Mutating a minibinder against a bacterial PadR family regulator

The target was a bacterial protein containing the N-terminal domain of a PadR transcription regulator. Its sequence: MGRESLGEFEQFVLLAIVRLGSDVYGVPIVEEIRQRTGRSVSRAAVYIALRRLESKGLVTSRMADPTPERGGRSKRMFRIQPAGVELLRDSRHALLSMWQDIEPALEEQ

The starting design was an 86-residue minibinder: SPYPPEIRALMVERDRLAGEVFDLVERSGISKGEVPLGDKPSEEAAAAITPEADEVDEDQFAELFWRYLLVALELEEKLDAWAAAQ

The predicted pose of the binder on its target:
Amino acid sequence: MGRESLGEFEQFVLLAIVRLGSDVYGVPIVEEIRQRTGRSVSRAAVYIALRRLESKGLVTSRMADPTPERGGRSKRMFRIQPAGVELLRDSRHALLSMWQDIEPALEEQ
Amino acid sequence: SPYPPEIRALMVERDRLAGEVFDLVERSGISKGEVPLGDKPSEEAAAAITPEADEVDEDQFAELFWRYLLVALELEEKLDAWAAAQ
């Protein structure tokens, strides 16, 4: 089978989880991507990406017990898996390799 | 429906969960109009039933929506495989 790869938005979701640290719920993930990229990001798009990432084994989720700090409600928490970190690194290295020494060629456009 | 029984069962369950999401939105006082079901792409169908973040209880919405996505994406995968096998 060919090697699994990450789409750009999947990379943004995983990076948001990494930047937020430990277990995170969905609203901060949406806000982190919006703030960092300046892009219009829908809540639905983030949850779809999270579900697909979980099916690939790159993220896990669990229901967190209610606490007063979280308003007394259970929240679904997400965590990046080691395979997700590995794919992020591979994606970054691949992209940086394609960008290496590109400026002279870009200037000829 | 001419679909195989497993696909029909997933369609029924997807529609039931979409109805629960719609009921939550409606109980929150938000009119969304018709919920577009059927064979729409998963992203389009999901967007149609997703309220703005501050319009409903986020925790209730997120968990119902998560359950909806589990079924909707499995259905999409099986529909694609079945169509490719025809």

The site centred on a target helix where Ala44, Tyr47, Ile48 and Leu50 offered a largely nonpolar surface among Arg43, Arg51 and Arg52. The target's loop from Ser40 to Ser42 led into that helix, and its Arg73, Lys75 and Arg76 added more positive charge nearby. The binder faced the site mainly with its fourth helix. Nothing was measured in a lab: all structures and outcomes were computed predictions. Each mutant was made from the running best, initially the starting design.

The first mutant put lysine in place of binder Glu76. Against the running best, it lost heavily on predicted affinity. The glutamate had formed a salt bridge with target Arg52, and the lysine version could not be placed reliably on the target. Turning an attraction into a repulsion was the likely cause in this design.

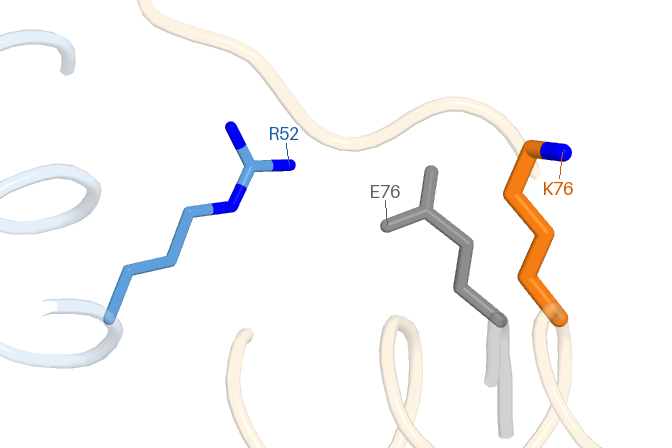
Lysine (orange) in place of binder Glu76 (gray), laid onto the earlier pose, with target Arg52 (blue). These views use one predicted model apiece and draw its polar contacts as dashes; the text counts only contacts that most of the models share.

Next came valine in place of binder Leu69. Relative to the running best, it was predicted to bind about the same. Leucine had rested against target Tyr47, Ile48 and Arg51, while the shorter valine reached only Ile48 and Arg51. A smaller hydrophobic residue apparently sufficed, but it offered no advantage, so leucine stayed.

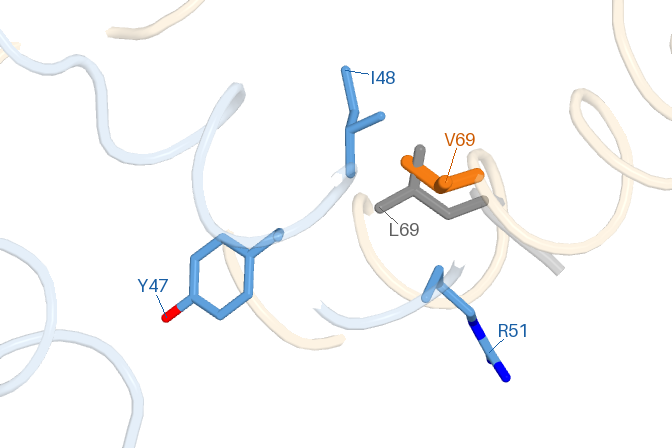
Valine in place of binder Leu69, with target Tyr47, Ile48 and Arg51.

Tyrosine in place of binder Leu69 followed. With the running best as the baseline, it sharply lowered predicted affinity. Where leucine had fitted among target Tyr47, Ile48 and Arg51, tyrosine gave no dependable bound arrangement. Since valine was tolerated, the simplest reading was that a rigid ring with a polar tip was too bulky for this space.

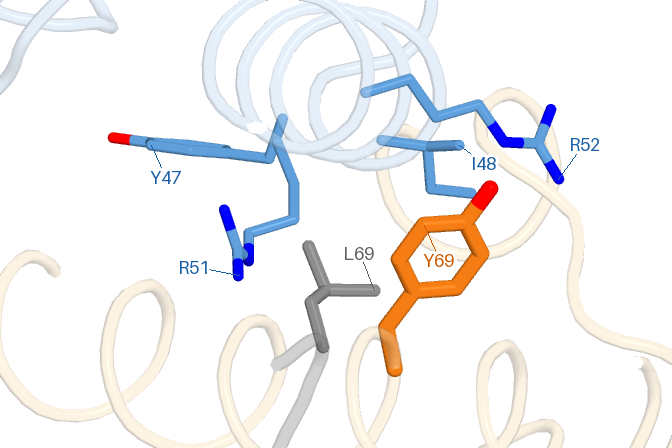
Tyrosine in place of binder Leu69, laid onto the earlier pose, with target Tyr47, Ile48, Arg51 and Arg52.

The next mutant had aspartate in place of binder Leu70. Against the running best, it won on predicted affinity by a wide margin. Leucine had simply leaned on target Arg51, whereas aspartate formed a salt bridge with it. Arginine offers both a greasy stem and a charged tip, and this position seemed better placed to use the tip. Asp70 was carried forward.

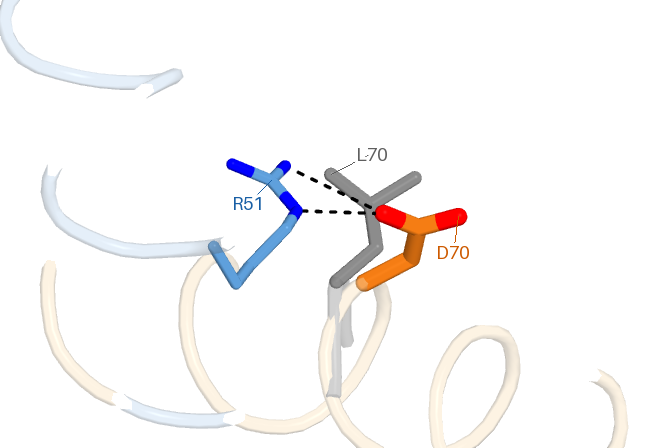
Aspartate in place of binder Leu70, with target Arg51.

Tyrosine in place of Ala47, in the binder's third helix, was expected to bind about as well as the running best. Alanine had only grazed target Ser42. Tyrosine lay across target Ser40, Val41 and Ser42 and hydrogen bonded to the Ser40 backbone. The added contact brought no evident benefit, and the mutation was not kept.

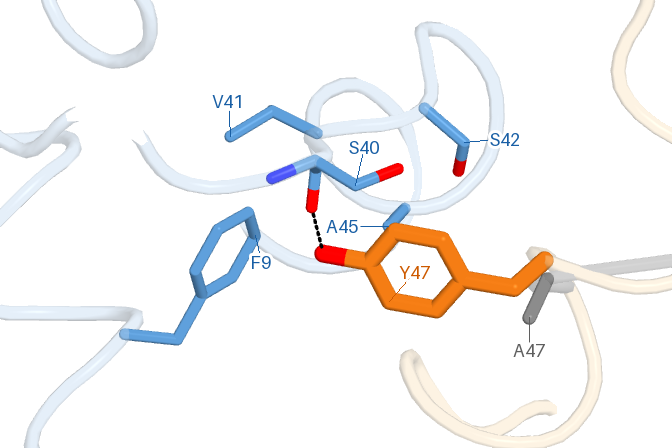
Tyrosine in place of binder Ala47, with target Phe9, Ser40, Val41, Ser42 and Ala45.

Arginine in place of binder Asp54 lowered predicted affinity from the baseline of the running best. Neither residue made a lasting contact with the target, so the contacts did not explain the drop. A less favorable long-range interaction with the positively charged site was one possibility.

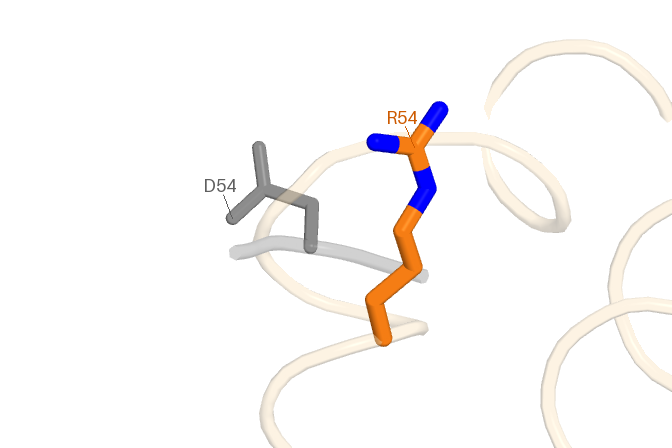
Arginine in place of binder Asp54, with no target residue near enough to draw.

A triple mutant combined arginine in place of binder Asp54 with phenylalanine in place of both Asp57 and Leu73. Against the running best, it won on predicted affinity. Binder position 57 exchanged a salt bridge with target Arg73 for packing against target Arg43, and binder Phe73 lay against target Arg51 and Arg52 as leucine had. Binder Arg54 still had no steady partner, and binder Glu76 lost its salt bridge to target Arg52. Aromatic rings can stack well on arginines, which may have helped, but no single mutation could take the credit. All three were carried forward, including the arginine that had lost alone.

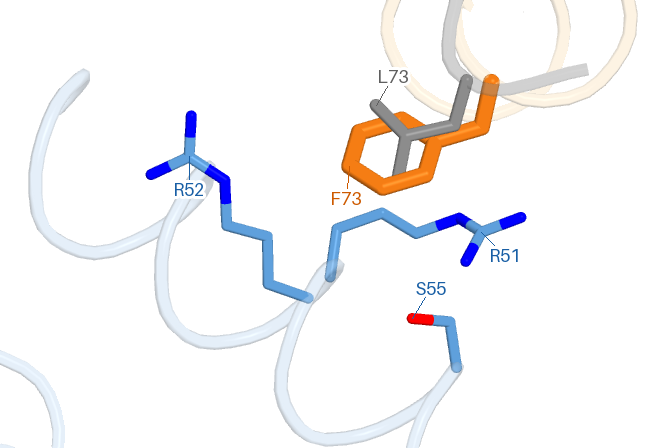
Phenylalanine in place of binder Leu73, with target Arg51, Arg52 and Ser55.

The binder next received tyrosine in place of Glu34, lysine in place of Phe65 and leucine in place of Trp66. Relative to the running best, it was predicted to bind far worse, and no trustworthy pose emerged. Glu34 had made a salt bridge with target Arg43, Phe65 had covered target Ala44, Tyr47 and Ile48, and Trp66 had spanned target Tyr47, Leu50, Arg51, Arg76 and Phe78. Stripping out central aromatics while adding positive charge plausibly undid the interface, though the mutations' shares could not be separated.

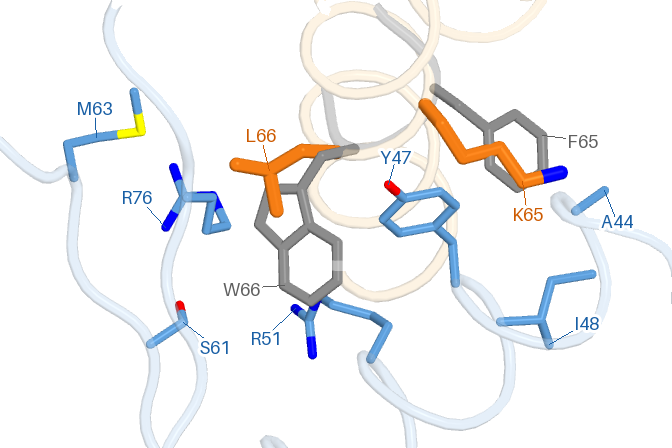
Leucine in place of binder Trp66 and lysine in place of Phe65, laid onto the earlier pose, with target residues including Ala44, Tyr47, Ile48 and Arg51.

Another triple put tyrosine in place of binder Glu58, valine in place of Phe61 and tryptophan in place of Asp70. With the running best as the baseline, computed affinity fell steeply, and the binder's placement became uncertain. Glu58 had paired with target Arg43 and Asp70 with target Arg51, while Phe61 had sat against target Arg43, Ala44 and Tyr47. Losing Asp70 probably mattered, given its earlier effect, but the other mutations could also have contributed.

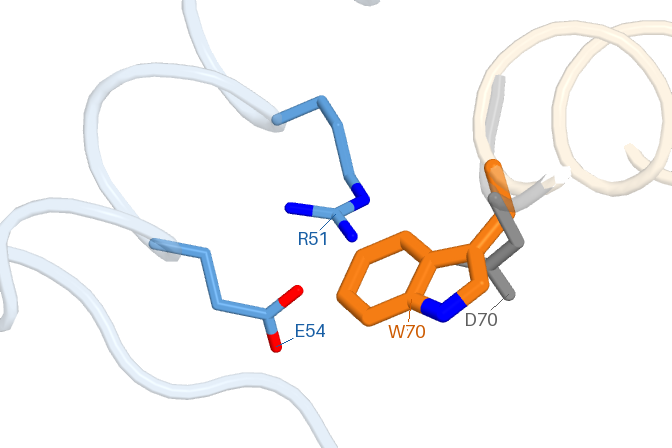
Tryptophan in place of binder Asp70, laid onto the earlier pose, with target Arg51 and Glu54.

Phenylalanine in place of Pro36, in the binder's second helix, beat the running best on predicted affinity. Proline had made no steady contact, whereas phenylalanine packed against target Ala44 and hydrogen bonded through its backbone to target Ser42. Neighboring binder Val35 gained backbone-to-backbone hydrogen bonds with target Arg43 and Ala44. Elsewhere, binder Glu63 picked up target Met63, and binder Phe61 let go of target Ala44. Proline lacks a backbone NH and restricts the chain's shape, so removing it may have let this segment settle against the start of the target helix. Phe36 was kept.

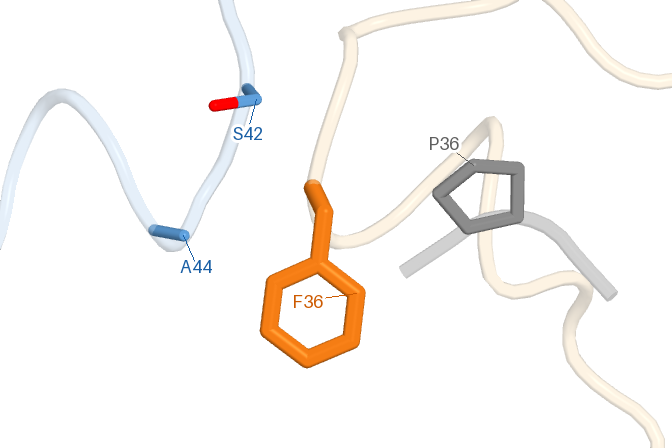
Phenylalanine in place of binder Pro36, the old binder laid onto the new pose, with target Ser42 and Ala44.

Tyrosine in place of binder Phe65 was predicted to bind much like the running best. Both rings covered target Ala44, Tyr47 and Ile48, and the mutant also showed a salt bridge from binder Glu34 to target Arg43. The hydroxyl seemed to be accommodated without adding much, so Phe65 stayed.

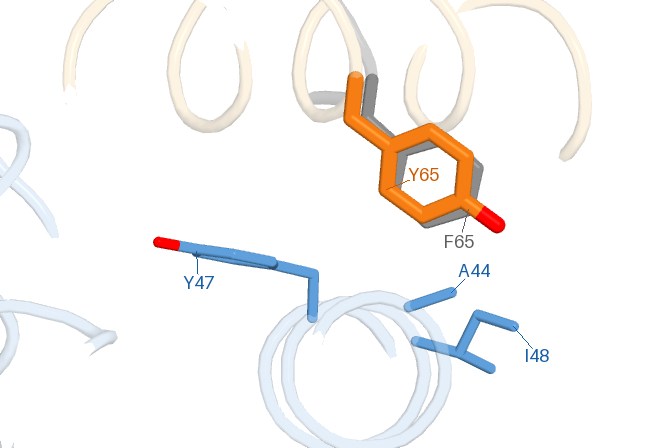
Tyrosine in place of binder Phe65, with target Ala44, Tyr47 and Ile48.

Leucine in place of binder Phe73, a return to the starting residue, kept predicted affinity at about the level of the running best. Leucine touched target Arg51 but lost the ring's contact with Arg52, and binder Asp70 no longer sat close to the like-charged target Glu54. Phe73 was retained, although the tie suggested that its ring was not essential here.

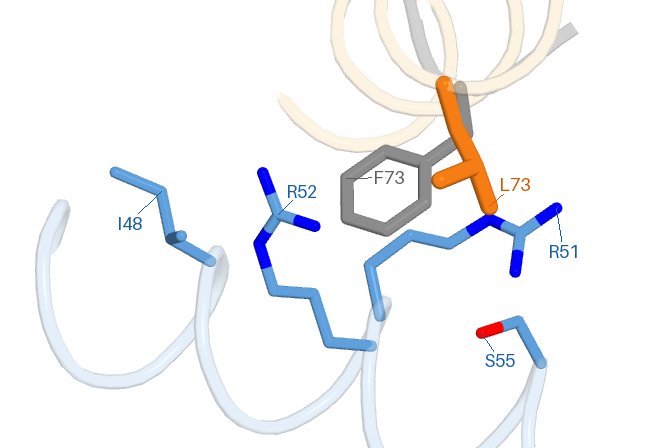
Leucine in place of binder Phe73, with target Ile48, Arg51, Arg52 and Ser55.

Lysine in place of binder Glu76 was then tried on the current design. Against the running best, it tied on predicted affinity and was not kept. Neither residue held a steady target contact. In the starting design, where this mutation had been so costly, the glutamate was paired with target Arg52. That pairing had since gone, and the interface apparently no longer depended on it.

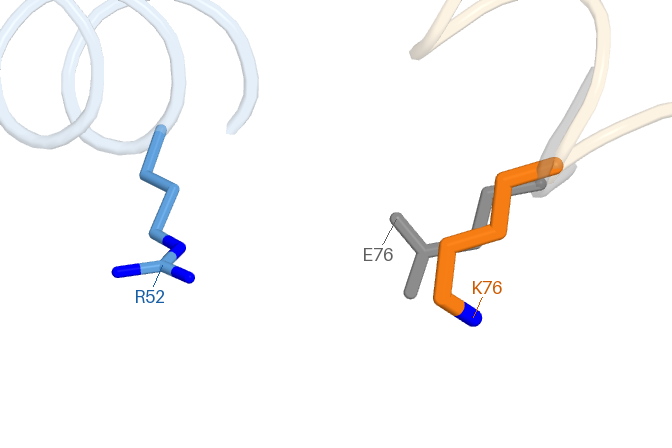
Lysine in place of binder Glu76, with target Arg52.

Tyrosine in place of binder Phe36 was expected to bind about the same as the running best. It preserved the backbone hydrogen bond to target Ser42 and the packing against Ala44, while binder Glu34 gained a salt bridge with target Arg43. This fitted a role for the backbone and perhaps the ring, both of which the two residues share. Phe36 remained.

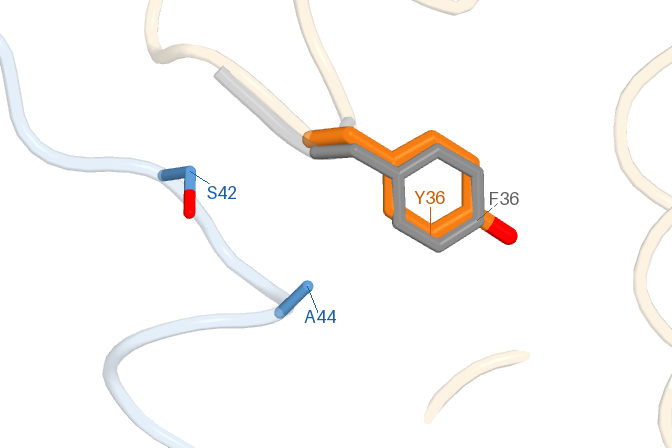
Tyrosine in place of binder Phe36, with target Ser42 and Ala44.

Aspartate in place of binder Phe65 took predicted affinity far below the running best. The ring's packing against target Ala44, Tyr47 and Ile48 disappeared, and the binder adopted a different pose, with the aspartate salt-bridged to target Arg43. Alongside the tolerated tyrosine, this suggested that the patch needed a broad nonpolar face, which a new charge pair could not replace.

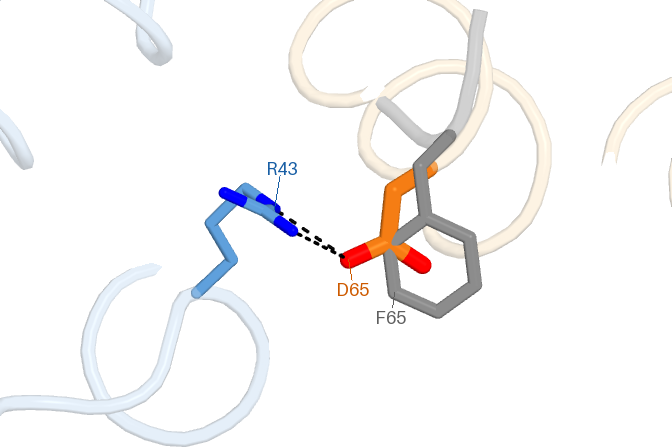
Aspartate in place of binder Phe65, the old binder laid onto the new pose, with target Arg43.

The next binder carried glutamate in place of Pro41, glutamine in place of Ala62 and lysine in place of Arg67. It drew level with the running best on computed affinity. Binder positions 41 and 67 had no steady target contact before or after. Alanine had touched target Tyr47, and glutamine added a hydrogen bond to it and reached target Arg76. Binder Glu34 paired with target Arg43, but binder Trp66 lost contact with target Tyr47. Gains and losses may have cancelled, and none of the mutations was kept.

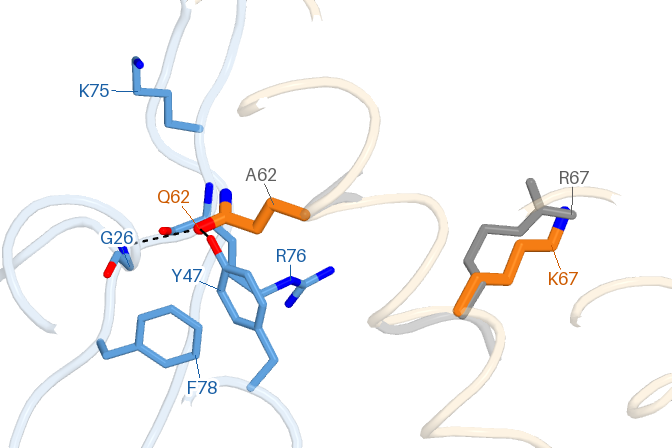
Glutamine in place of binder Ala62 and lysine in place of Arg67, with target residues including Tyr47 and Arg76.

Threonine in place of Asp39, in a binder loop, was predicted to bind about as tightly as the running best. Aspartate had only brushed target Ser40, and threonine made no persistent contact. This peripheral side chain seemed to matter little, and Asp39 stayed.

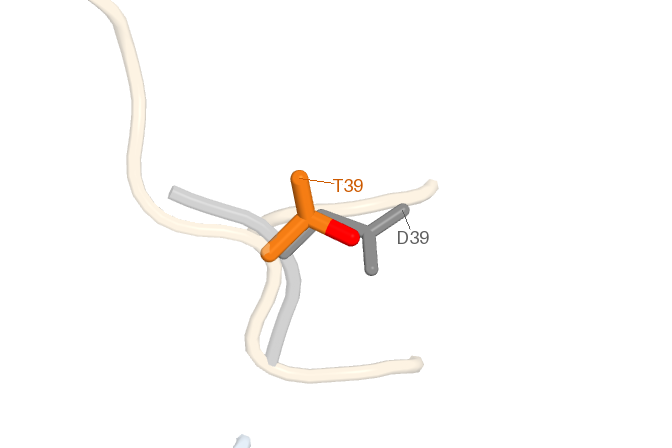
Threonine in place of binder Asp39, with no target residue near enough to draw.

Another mutant combined lysine in place of binder Val56, asparagine in place of Glu58 and lysine in place of Glu76. Predicted affinity stayed near the baseline of the running best. Lys56 packed against target Arg73 as valine had, and Lys76 had no steady partner. Asn58 still touched target Val27 and replaced the salt bridge to target Arg43 with a hydrogen bond. That arginine also gained a salt bridge from binder Glu34 and packing from binder Phe57, which may have compensated. The set was not carried forward.

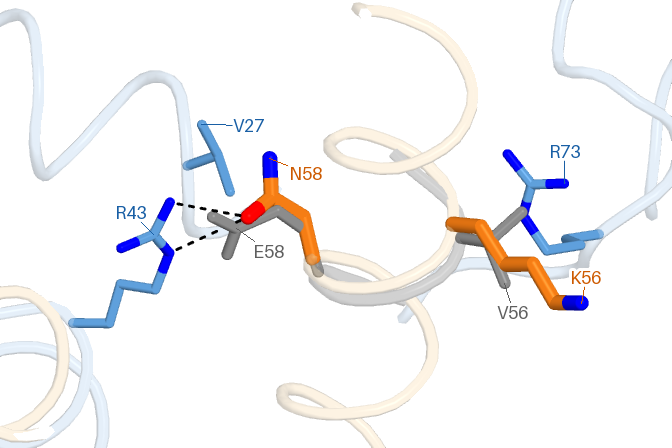
Asparagine in place of binder Glu58 and lysine in place of Val56, with target Val27, Arg43 and Arg73.

Glutamate in place of binder Leu69 lost to the running best on predicted affinity. It touched target Ile48 and Arg51 but no longer Tyr47. Among other shifts, binder Glu34 and Glu76 gained salt bridges to target Arg43 and Arg52 respectively, while binder Phe73 came away from Arg52. Valine had earlier given up the Tyr47 contact without penalty, so the likelier problem was a charged group partly buried against a nonpolar surface.

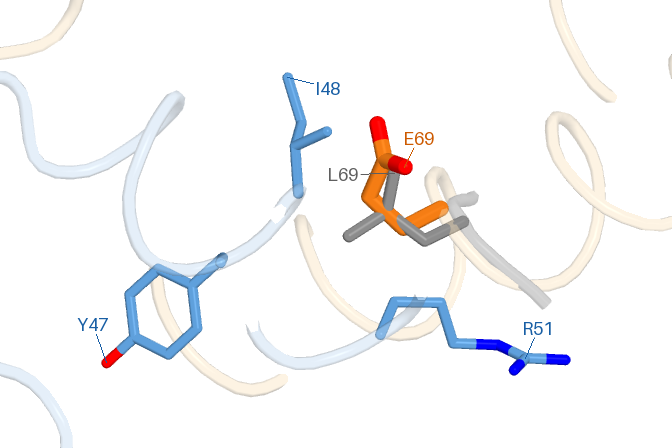
Glutamate in place of binder Leu69, with target Tyr47, Ile48 and Arg51.

The best design overall was the one that introduced Phe36, on top of Arg54, Phe57, Asp70 and Phe73. It was predicted to bind far better than the start, with a confidently modelled interface. Its sequence: SPYPPEIRALMVERDRLAGEVFDLVERSGISKGEVFLGDKPSEEAAAAITPEAREVFEDQFAELFWRYLDVAFELEEKLDAWAAAQ

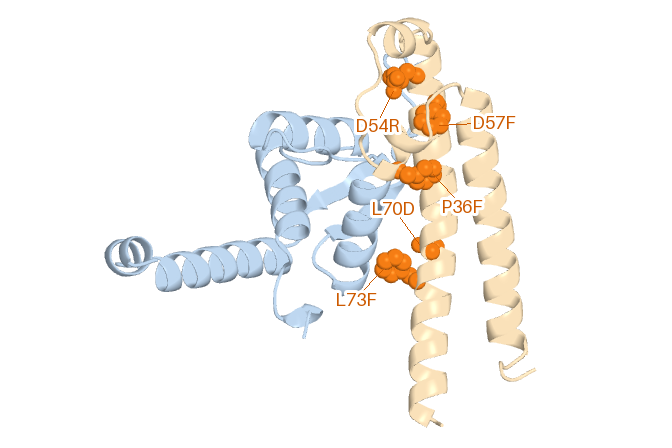
The final complex, with the target pale blue, the binder pale orange and side chains that differ from the start as orange spheres.

Taken together, the predictions favored a nonpolar centre on the binder's fourth helix, with Phe61, Phe65, Trp66 and Leu69 gathered around target Tyr47 and Ile48. Binder position 65 suited an aromatic ring, either phenylalanine or tyrosine, and position 69 a modest aliphatic residue such as leucine or valine. Phe61 and Trp66 looked important too, but were only changed in combinations.

Around that centre, the predictions favored acidic partners for the target's basic residues, most clearly binder Asp70 against target Arg51. In the final model, binder Glu58 also paired with target Arg43, binder Glu55 and Asp59 with target Arg73 and Lys75, and binder Glu63 with target Arg76. Binder residues 35 to 38 made backbone hydrogen bonds along the target stretch from Ser40 to Ala44, with phenylalanine or tyrosine preferred to proline at binder position 36.

The things to avoid, by these predictions, were acids at binder positions 65 and 69, a bulky ring at 69, and reversing the charge of a residue engaged in a salt bridge. Extra contacts at the edge did not by themselves improve predicted binding, and new salt bridges did not make up for disturbing the nonpolar centre.